# A nanobody against an acidic patch of transaldolase

A protein surface crowded with carboxylates poses a chemical problem. Aspartate and glutamate are comfortable in water, and a binder that covers them has to repay the hydration they lose. The surface here belongs to a transaldolase from Lentisphaera, possibly just one domain of it, and the binder is a 113-residue nanobody. All structures and outcomes below are computed, and none has been measured.

Target: MKVENFDQLALKNVAHKCDVKRQRFLEKGDIPFLTNFSRAFFEVGQKVEAHVHEDMHEVFFVLKGEGEMEVDGEVFEIKCNDAIWIEAGESHQIQALSPLELLYFGLEEKE

Starting nanobody: DVQLQASGGGSVQAGGSLRLSCVASQNLNDFKVMGWYRQVPGSQRERVALISSKRIRYAGSVEGRFTISRDNAKNSIYLQMNNLKPEDSAVYYCRAAIDKAYWGQGTQVTVSS

A model of the two together, with the target as the first chain:
Amino acid sequence: MKVENFDQLALKNVAHKCDVKRQRFLEKGDIPFLTNFSRAFFEVGQKVEAHVHEDMHEVFFVLKGEGEMEVDGEVFEIKCNDAIWIEAGESHQIQALSPLELLYFGLEEKE
Amino acid sequence: DVQLQASGGGSVQAGGSLRLSCVASQNLNDFKVMGWYRQVPGSQRERVALISSKRIRYAGSVEGRFTISRDNAKNSIYLQMNNLKPEDSAVYYCRAAIDKAYWGQGTQVTVSS
Repeated sequence: MKVENFDQLALKNVAHKCDVKRQRFLEKGDIPFLTNFSRAFFEVGQKVEAHVHEDMHEVFFVLKGEGEMEVDGEVFEIKCNDAIWIEAGESHQIQALSPLELLYFGLEEKE
Repeated sequence: DVQLQASGGGSVQAGGSLRLSCVASQNLNDFKVMGWYRQVPGSQRERVALISSKRIRYAGSVEGRFTISRDNAKNSIYLQMNNLKPEDSAVYYCRAAIDKAYWGQGTQVTVSS
């Protein structure tokens, strides 16, 4: 059993070249196939640039705020209480339209 | 910039077969994922088949009937479509992704009952 308040978790960059901050509750190795379970924070206008995960699905839940996703060239808005599944192999980009908070986790596909 | 050219569409009777081809302007190993999507007028594009370095994935509606493959020497991916049904009629697009997705021009597939 593991219980944490996300507010107590360390803030780190989502990626090496991305200033969007995240807090990580679960890491790769904790649960089979799970790559992470995290919360991210976007300031207005911050962007995670387009990228692809070959073998990982991601699921996002919008805790607060509004944003825009581009998935394989198709653009749509996301808002509080939206849930989004990005399938493995889909190119995706996220941009905040307001201060935006996301919960998210990744699952690796079985070989 | 990446260019993709799809071909092999046409008209066929139900139960027939077609093979789609997509030629990339560069080595296929540059892409993380490649595949085929299809679209009927008034609907969103739907994923048909994807291929990466480790896996092949199919939409449930085509699994067992369609086969995606690649030929690195020809910079090409293929979609072999067997036992075609009228509901397979659509414009088929090839796709390849590095960080962004790149799309080929569509090729029309029409299946008559």

Numbering runs sequentially along each chain, with no antibody scheme. In the starting model, the binder's CDR1 lies against target V52, E54 and G89, and CDR2 meets target E54, D55 and E109 through E111. CDR3 reaches target D72, G89 and S91, while the framework adds contacts to target D72, E74 and E87. Every swap is in the binder, and each mutant is built on the running best and compared with it.

## R55K/R57M/I98L

In CDR2, R55 and R57 both form salt bridges with target D55 and E109. I98, in CDR3, only grazes target V52. Is predicted binding lost with R55K/R57M/I98L?

Yes, it declines steeply, and the mutant has no reliable pose. Removing one positive charge and reshaping another beside the acids is a plausible cause, but three simultaneous swaps cannot be told apart.

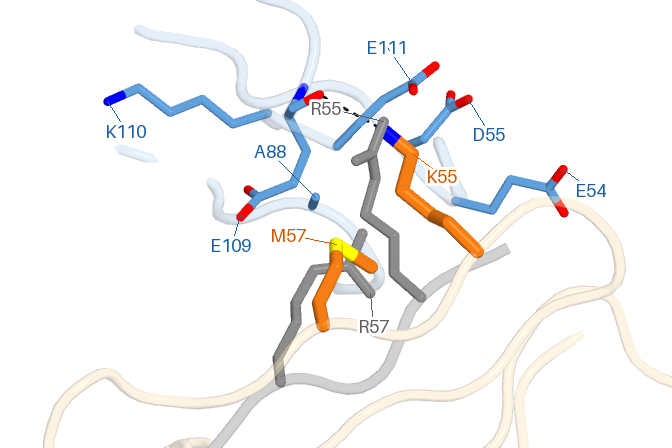
R55K and R57M near target E54, D55 and E109, with old side chains in gray, new ones in orange and target residues in blue. Only one of the repeated predictions is pictured each time, with dashes for its possible hydrogen bonds; the text goes by what most predictions agree on, which may be fewer bonds.

## R57T

Besides its two salt bridges, R57 packs against target E109 and hydrogen-bonds to the backbone of target E54. Does R57T help or harm predicted binding?

It harms it, and the model cannot place the binder with confidence. Threonine is short and neutral, so it probably can neither reach nor compensate the carboxylates.

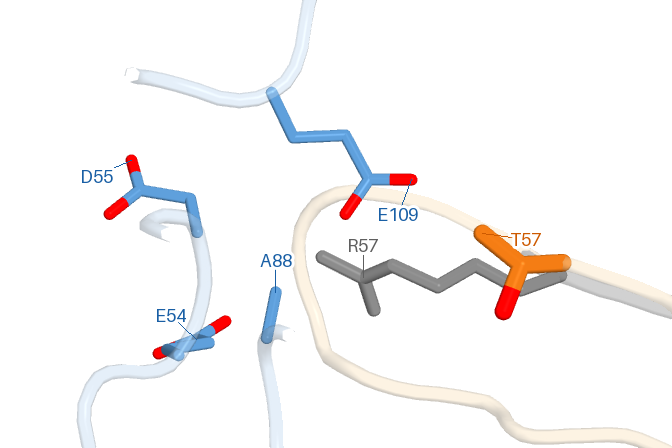
R57T with target E54, D55, A88 and E109.

## L50M

L50, in CDR2, makes only glancing contact with target A88. Is modelled binding better after L50M, or not?

Not better; it is about unchanged, and the swap is left behind. M50 rests against target G89, while framework Q44 loses its hydrogen bond to target E74. The small gain and loss may offset each other.

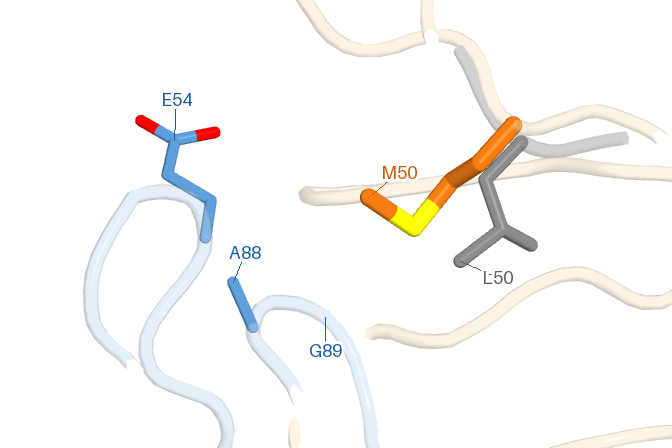
L50M with target E54, A88 and G89.

## K32D

K32, in CDR1, lies against target V52 and E54. Does the K32D mutant show enhanced predicted affinity over the running best?

No, it is greatly diminished, with no dependable pose. Lysine makes no salt bridge here, but its long chain provides packing and its charge suits an acidic neighborhood. Aspartate gives up both and probably repels target E54.

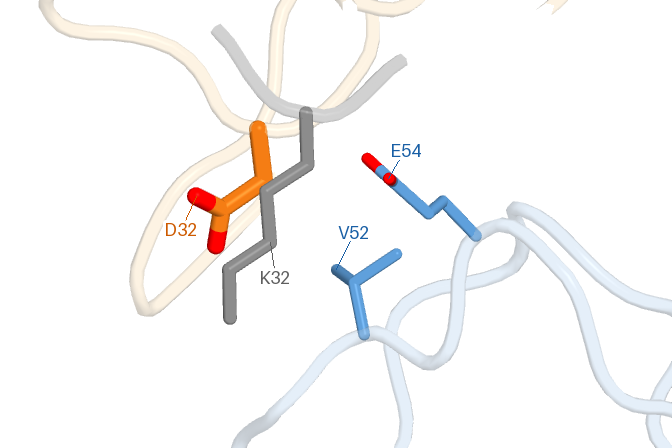
K32D with target V52 and E54.

## I98L

I98 just brushes target V52 from CDR3. Is the I98L mutant expected to be a better binder than the running best?

No, it is a poorer one, and its placement is uncertain. So slight a contact does not explain this. The swap moves a branch along the side chain, which may alter the shape the loop prefers.

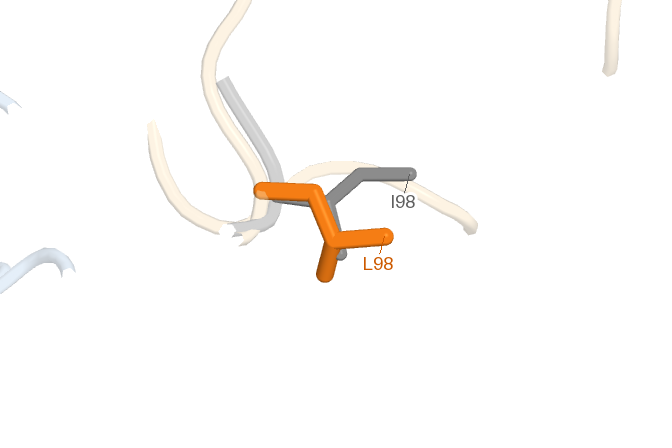
I98L, with no target residue close enough to be drawn.

## R57K

R57 pairs with target D55 and E109 and also binds the backbone of target E54. Is predicted binding lost with R57K?

No, it is preserved, though not improved, so arginine stays. K57 keeps the salt bridge to target E109, and binder R55 takes over the bond to the target E54 backbone. Framework R47 loses its salt bridge to target E87. Set beside threonine, lysine suggests that a long, positive side chain is what counts here.

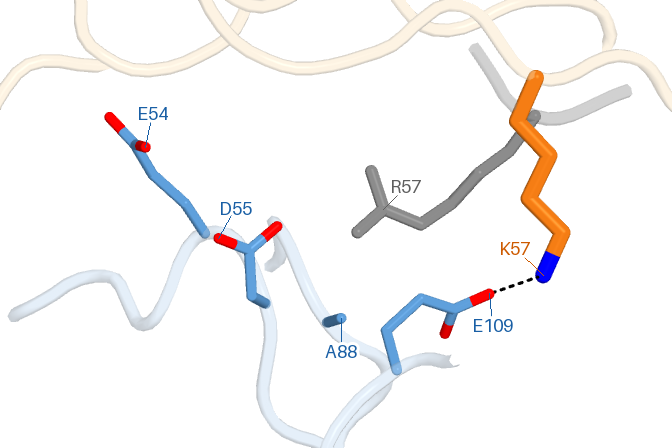
R57K with target E54, D55, A88 and E109.

## K32H/L50F/R57H

K32 packs against target V52 and E54, L50 skims target A88, and R57 bridges target D55 and E109. Does K32H/L50F/R57H help or harm computed binding?

It harms it, leaving no trustworthy pose. Histidine is shorter than lysine or arginine and mostly uncharged at neutral pH, so two cations are probably lost. The effect of the bulkier F50 cannot be separated out.

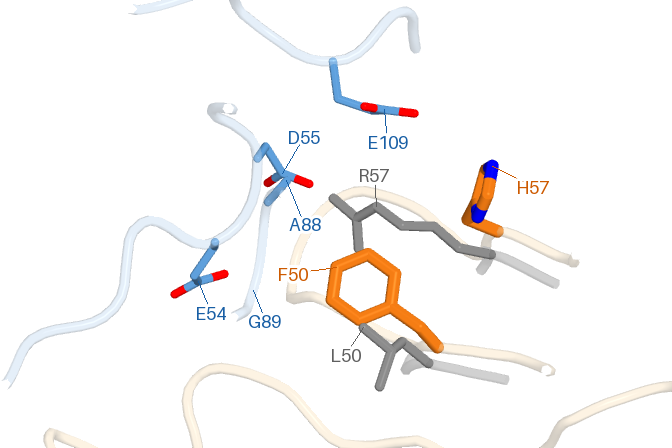
R57H and L50F with target E54, D55, A88, G89 and E109.

## K54R

The binder's K54, in CDR2, hardly reaches target D55. Is predicted binding better after K54R, or not?

Not better; it stays about level, and the running best stands. R54 forms salt bridges with target D55 and E111, but framework Y37 and Q44 lose their hydrogen bonds to target D72 and E74. New ion pairs need not bring a net gain.

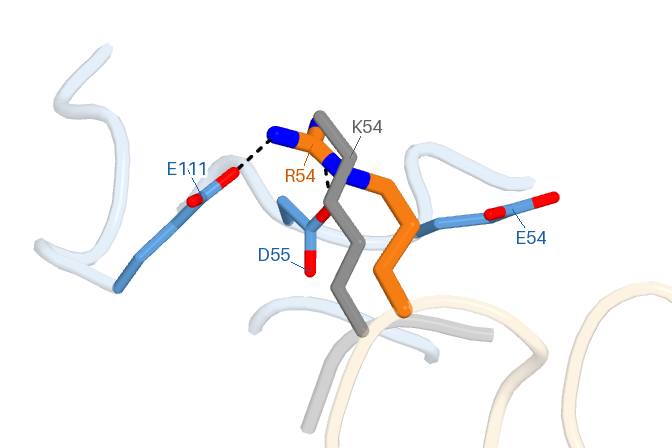
K54R with target E54, D55 and E111.

## S53F/K54F/I98L

S53 in CDR2, K54 and I98 lightly touch target E54, D55 and V52, respectively. Does the S53F/K54F/I98L mutant show enhanced modelled affinity over the running best?

No, it is sharply diminished, and no convincing pose emerges. I98L is already unfavorable alone. The phenylalanines may add to the damage by crowding carboxylates without offering them hydrogen bonds.

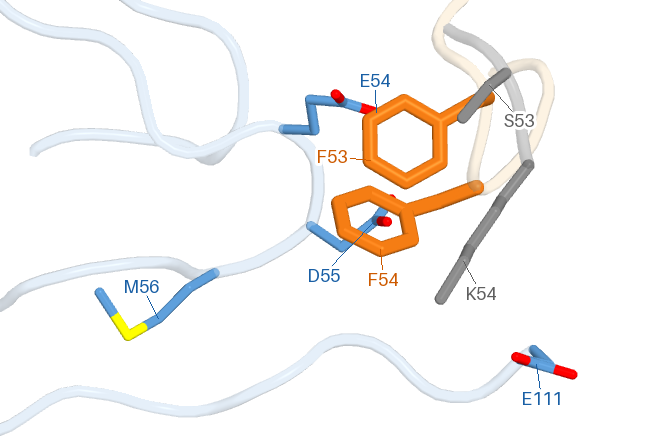
S53F and K54F, with the mutant laid onto the earlier design's pose, near target E54, D55, M56 and E111.

## K100I

K100, in CDR3, is in marginal contact with target A50 and S91. Is the K100I mutant predicted to bind better than the running best?

No, it is a poorer binder, without a well-defined pose. The direct contacts offer little explanation. Lysine may contribute longer-range attraction to the acidic surface, or isoleucine may disturb the loop.

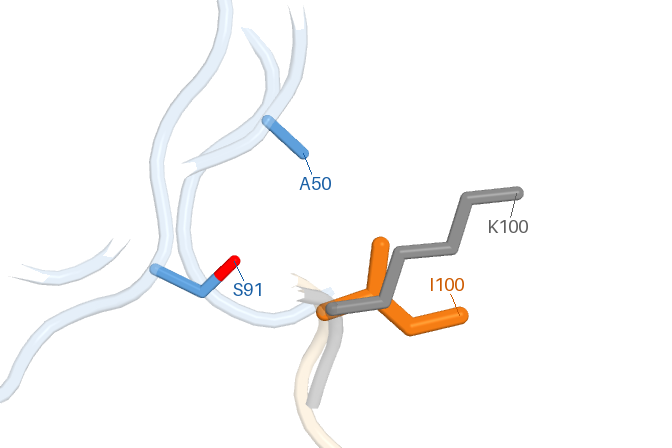
K100I with target A50 and S91.

## S52N/S53T/K54R

In CDR2, S52 and S53 only graze target E54, and K54 does the same to target D55. Is predicted binding lost with S52N/S53T/K54R?

No, it is gained, and this mutant becomes the running best. N52 hydrogen-bonds to target D55 and the backbone of target E54. T53 bonds to target E54 through both backbone and side chain, and both new residues pack against that glutamate. R54 pairs with target D55, and binder R55 gains a salt bridge to target E111. Binder Y37 and Q44 lose their hydrogen bonds, as does R57 to the target E54 backbone.

Since K54R alone changes little, the gain probably involves N52, T53 or both, whose compact polar groups can replace water around the acids.

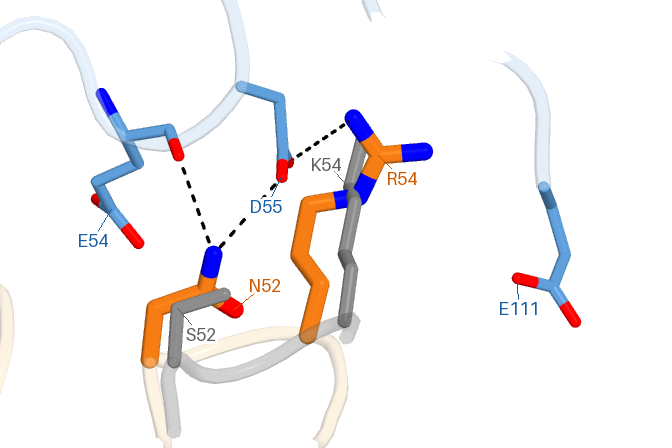
K54R and S52N with target E54, D55 and E111.

## K32L

In the running best, K32 packs against target E54. Does K32L help or harm expected binding?

It harms it badly, and the pose becomes unreliable. Leucine supplies hydrocarbon for packing, yet it fares as poorly as aspartate did. Lysine's charge, perhaps along with its reach, therefore seems important even without a salt bridge.

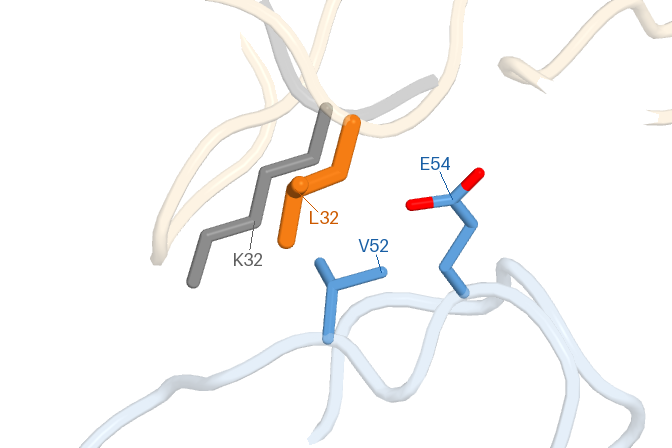
K32L with target V52 and E54.

## R57S

R57 still forms salt bridges with target D55 and E109 and packs against the latter. Is computed binding better after R57S, or not?

Not better; it is worse. S57 makes no lasting contact with the target. As with threonine, a short hydroxyl side chain appears unable to replace a long cation, even with the new CDR2 bonds nearby.

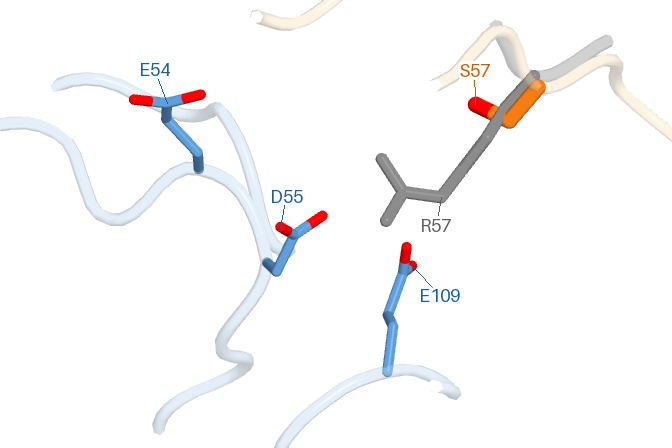
R57S with target E54, D55 and E109.

## R95K

R95, in CDR3, packs against target D72, forms a salt bridge with it and hydrogen-bonds to the backbone of target G89. Does the R95K mutant show enhanced predicted affinity over the running best?

Yes, it is enhanced, and K95 is carried forward. Lysine makes the same contacts, so they do not explain the gain. Its smaller charged tip may fit more easily between the two partners.

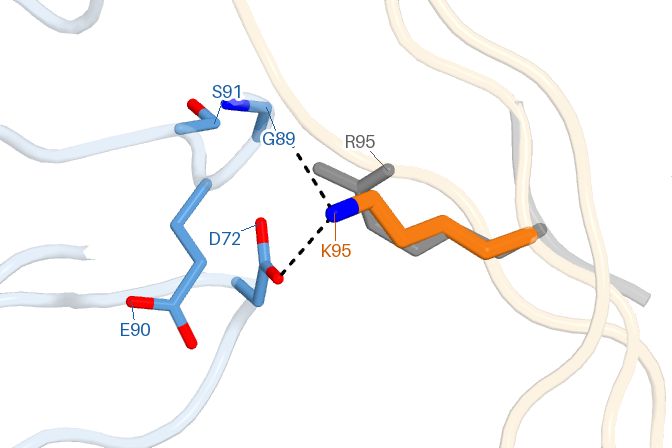
R95K with target D72, G89, E90 and S91.

## K95H

K95 now holds target D72 and the backbone of target G89. Is the K95H mutant expected to be a better binder than the running best?

No, it is a much poorer one, with no credible pose. Histidine probably lacks the reach and the steady charge that let both lysine and arginine serve these two partners.

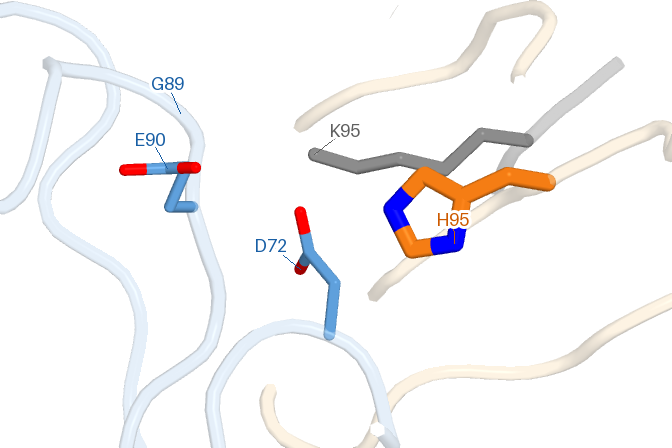
K95H with target D72, G89 and E90.

## R54H/R55H/K95R

R54 pairs with target D55, while R55 bonds to the backbone of target K110 and packs against target E111. K95 engages target D72 and G89. Is predicted binding lost with R54H/R55H/K95R?

Yes, it declines. Both histidines hydrogen-bond to target D55, replacing the arginines' contacts. R95 keeps the salt bridge and backbone bond but no longer packs against target D72. The return to arginine undoes a favorable swap, so the histidines' share is unclear, though their lost charge may add to the cost.

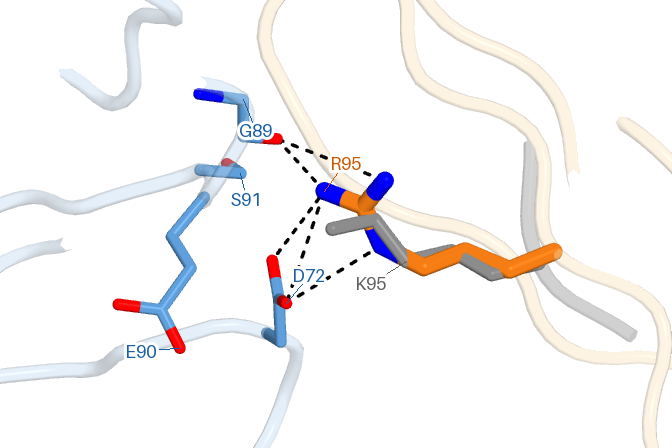
K95R with target D72, G89, E90 and S91.

## R54K

The binder's R54 makes a salt bridge with target D55. Does R54K help or harm modelled binding?

Neither, really, and R54 is retained. K54 only brushes target E54 and D55, so the salt bridge seems dispensable when the charge remains. This also points to N52, T53 or both as the source of the earlier CDR2 gain.

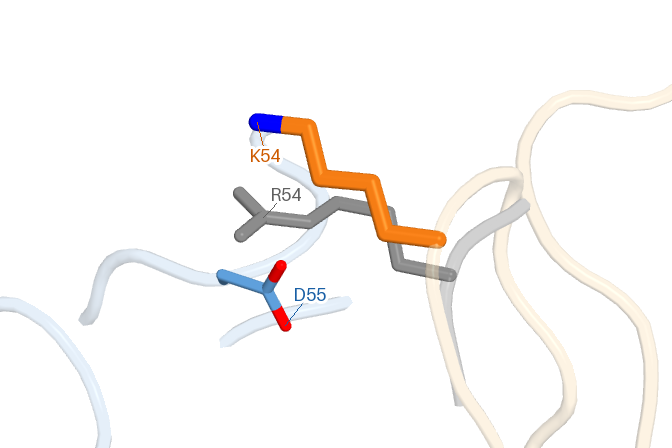
R54K with target D55.

## T53K

T53 packs against target E54 and hydrogen-bonds to it twice. Is predicted binding better after T53K, or not?

Not better; it is worse. K53 finds no stable contact, and neighboring N52 loses its packing and backbone bond with target E54. Close fit apparently matters more than charge here, and lysine may simply be too long.

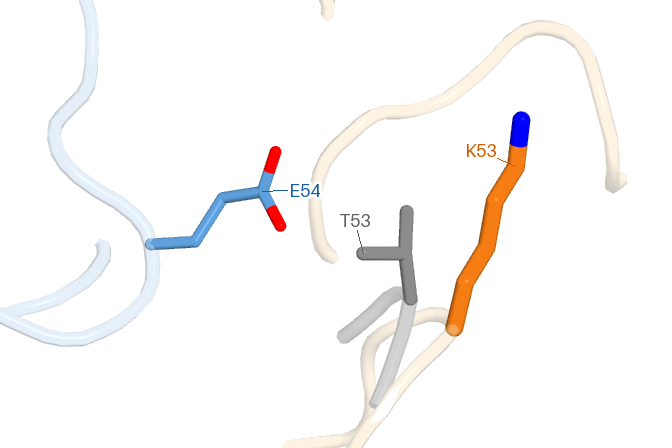
T53K with target E54.

## I98P

I98 still makes only faint contact with target V52. Does the I98P mutant show enhanced computed affinity over the running best?

Yes, it is enhanced, and proline is kept. P98 also just grazes target V52, but binder A101 gains a backbone hydrogen bond to target S91. Proline restricts the backbone and may hold CDR3 in a suitable shape. That would fit the decline with leucine, which is less constraining than isoleucine.

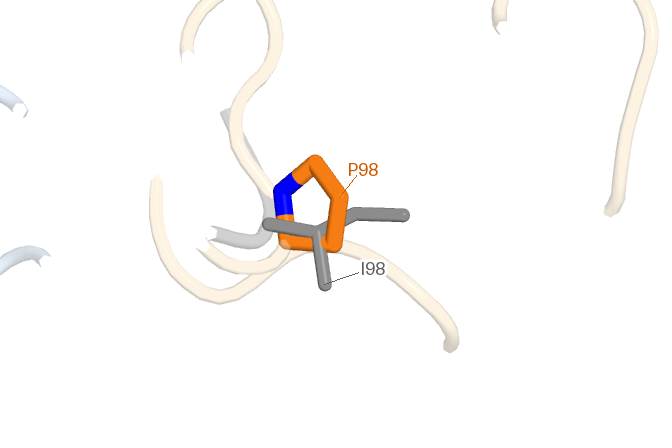
I98P, with no target residue close enough to be drawn.

## The resulting design

The best design overall carries S52N/S53T/K54R/R95K/I98P. It has a confidently modelled interface and is predicted to bind far better than the starting nanobody.

Final nanobody: DVQLQASGGGSVQAGGSLRLSCVASQNLNDFKVMGWYRQVPGSQRERVALINTRRIRYAGSVEGRFTISRDNAKNSIYLQMNNLKPEDSAVYYCKAAPDKAYWGQGTQVTVSS

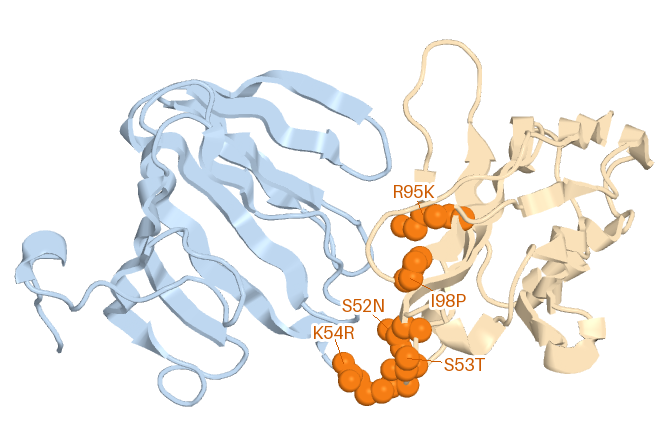
The whole final complex, with the target in pale blue, the binder in pale orange and side chains that differ from the start as orange spheres.

## What this target wants

The predictions favor long, positive side chains at three binder positions: lysine at 32 against target V52 and E54, arginine or lysine at 57 toward target E109, and lysine ahead of arginine at 95 between target D72 and G89. Binder R55 also engages target D55 and E111, although it is never changed alone. Position 54 accepts either cation, and lysine is preferred to isoleucine at 100.

Beside target E54, the models favor compact hydrogen-bonding residues, with N52 and T53 as a pair. In CDR3 they favor proline at 98, while binder D99 and A101 bond to target S91 through their backbones and framework W103 holds target D72.

The predictions argue against replacing the key cations with acidic, hydrophobic or short polar residues, or with histidine. They also disfavor leucine at 98 and lysine at 53: even on this acidic surface, a positive charge appears useful only where it fits.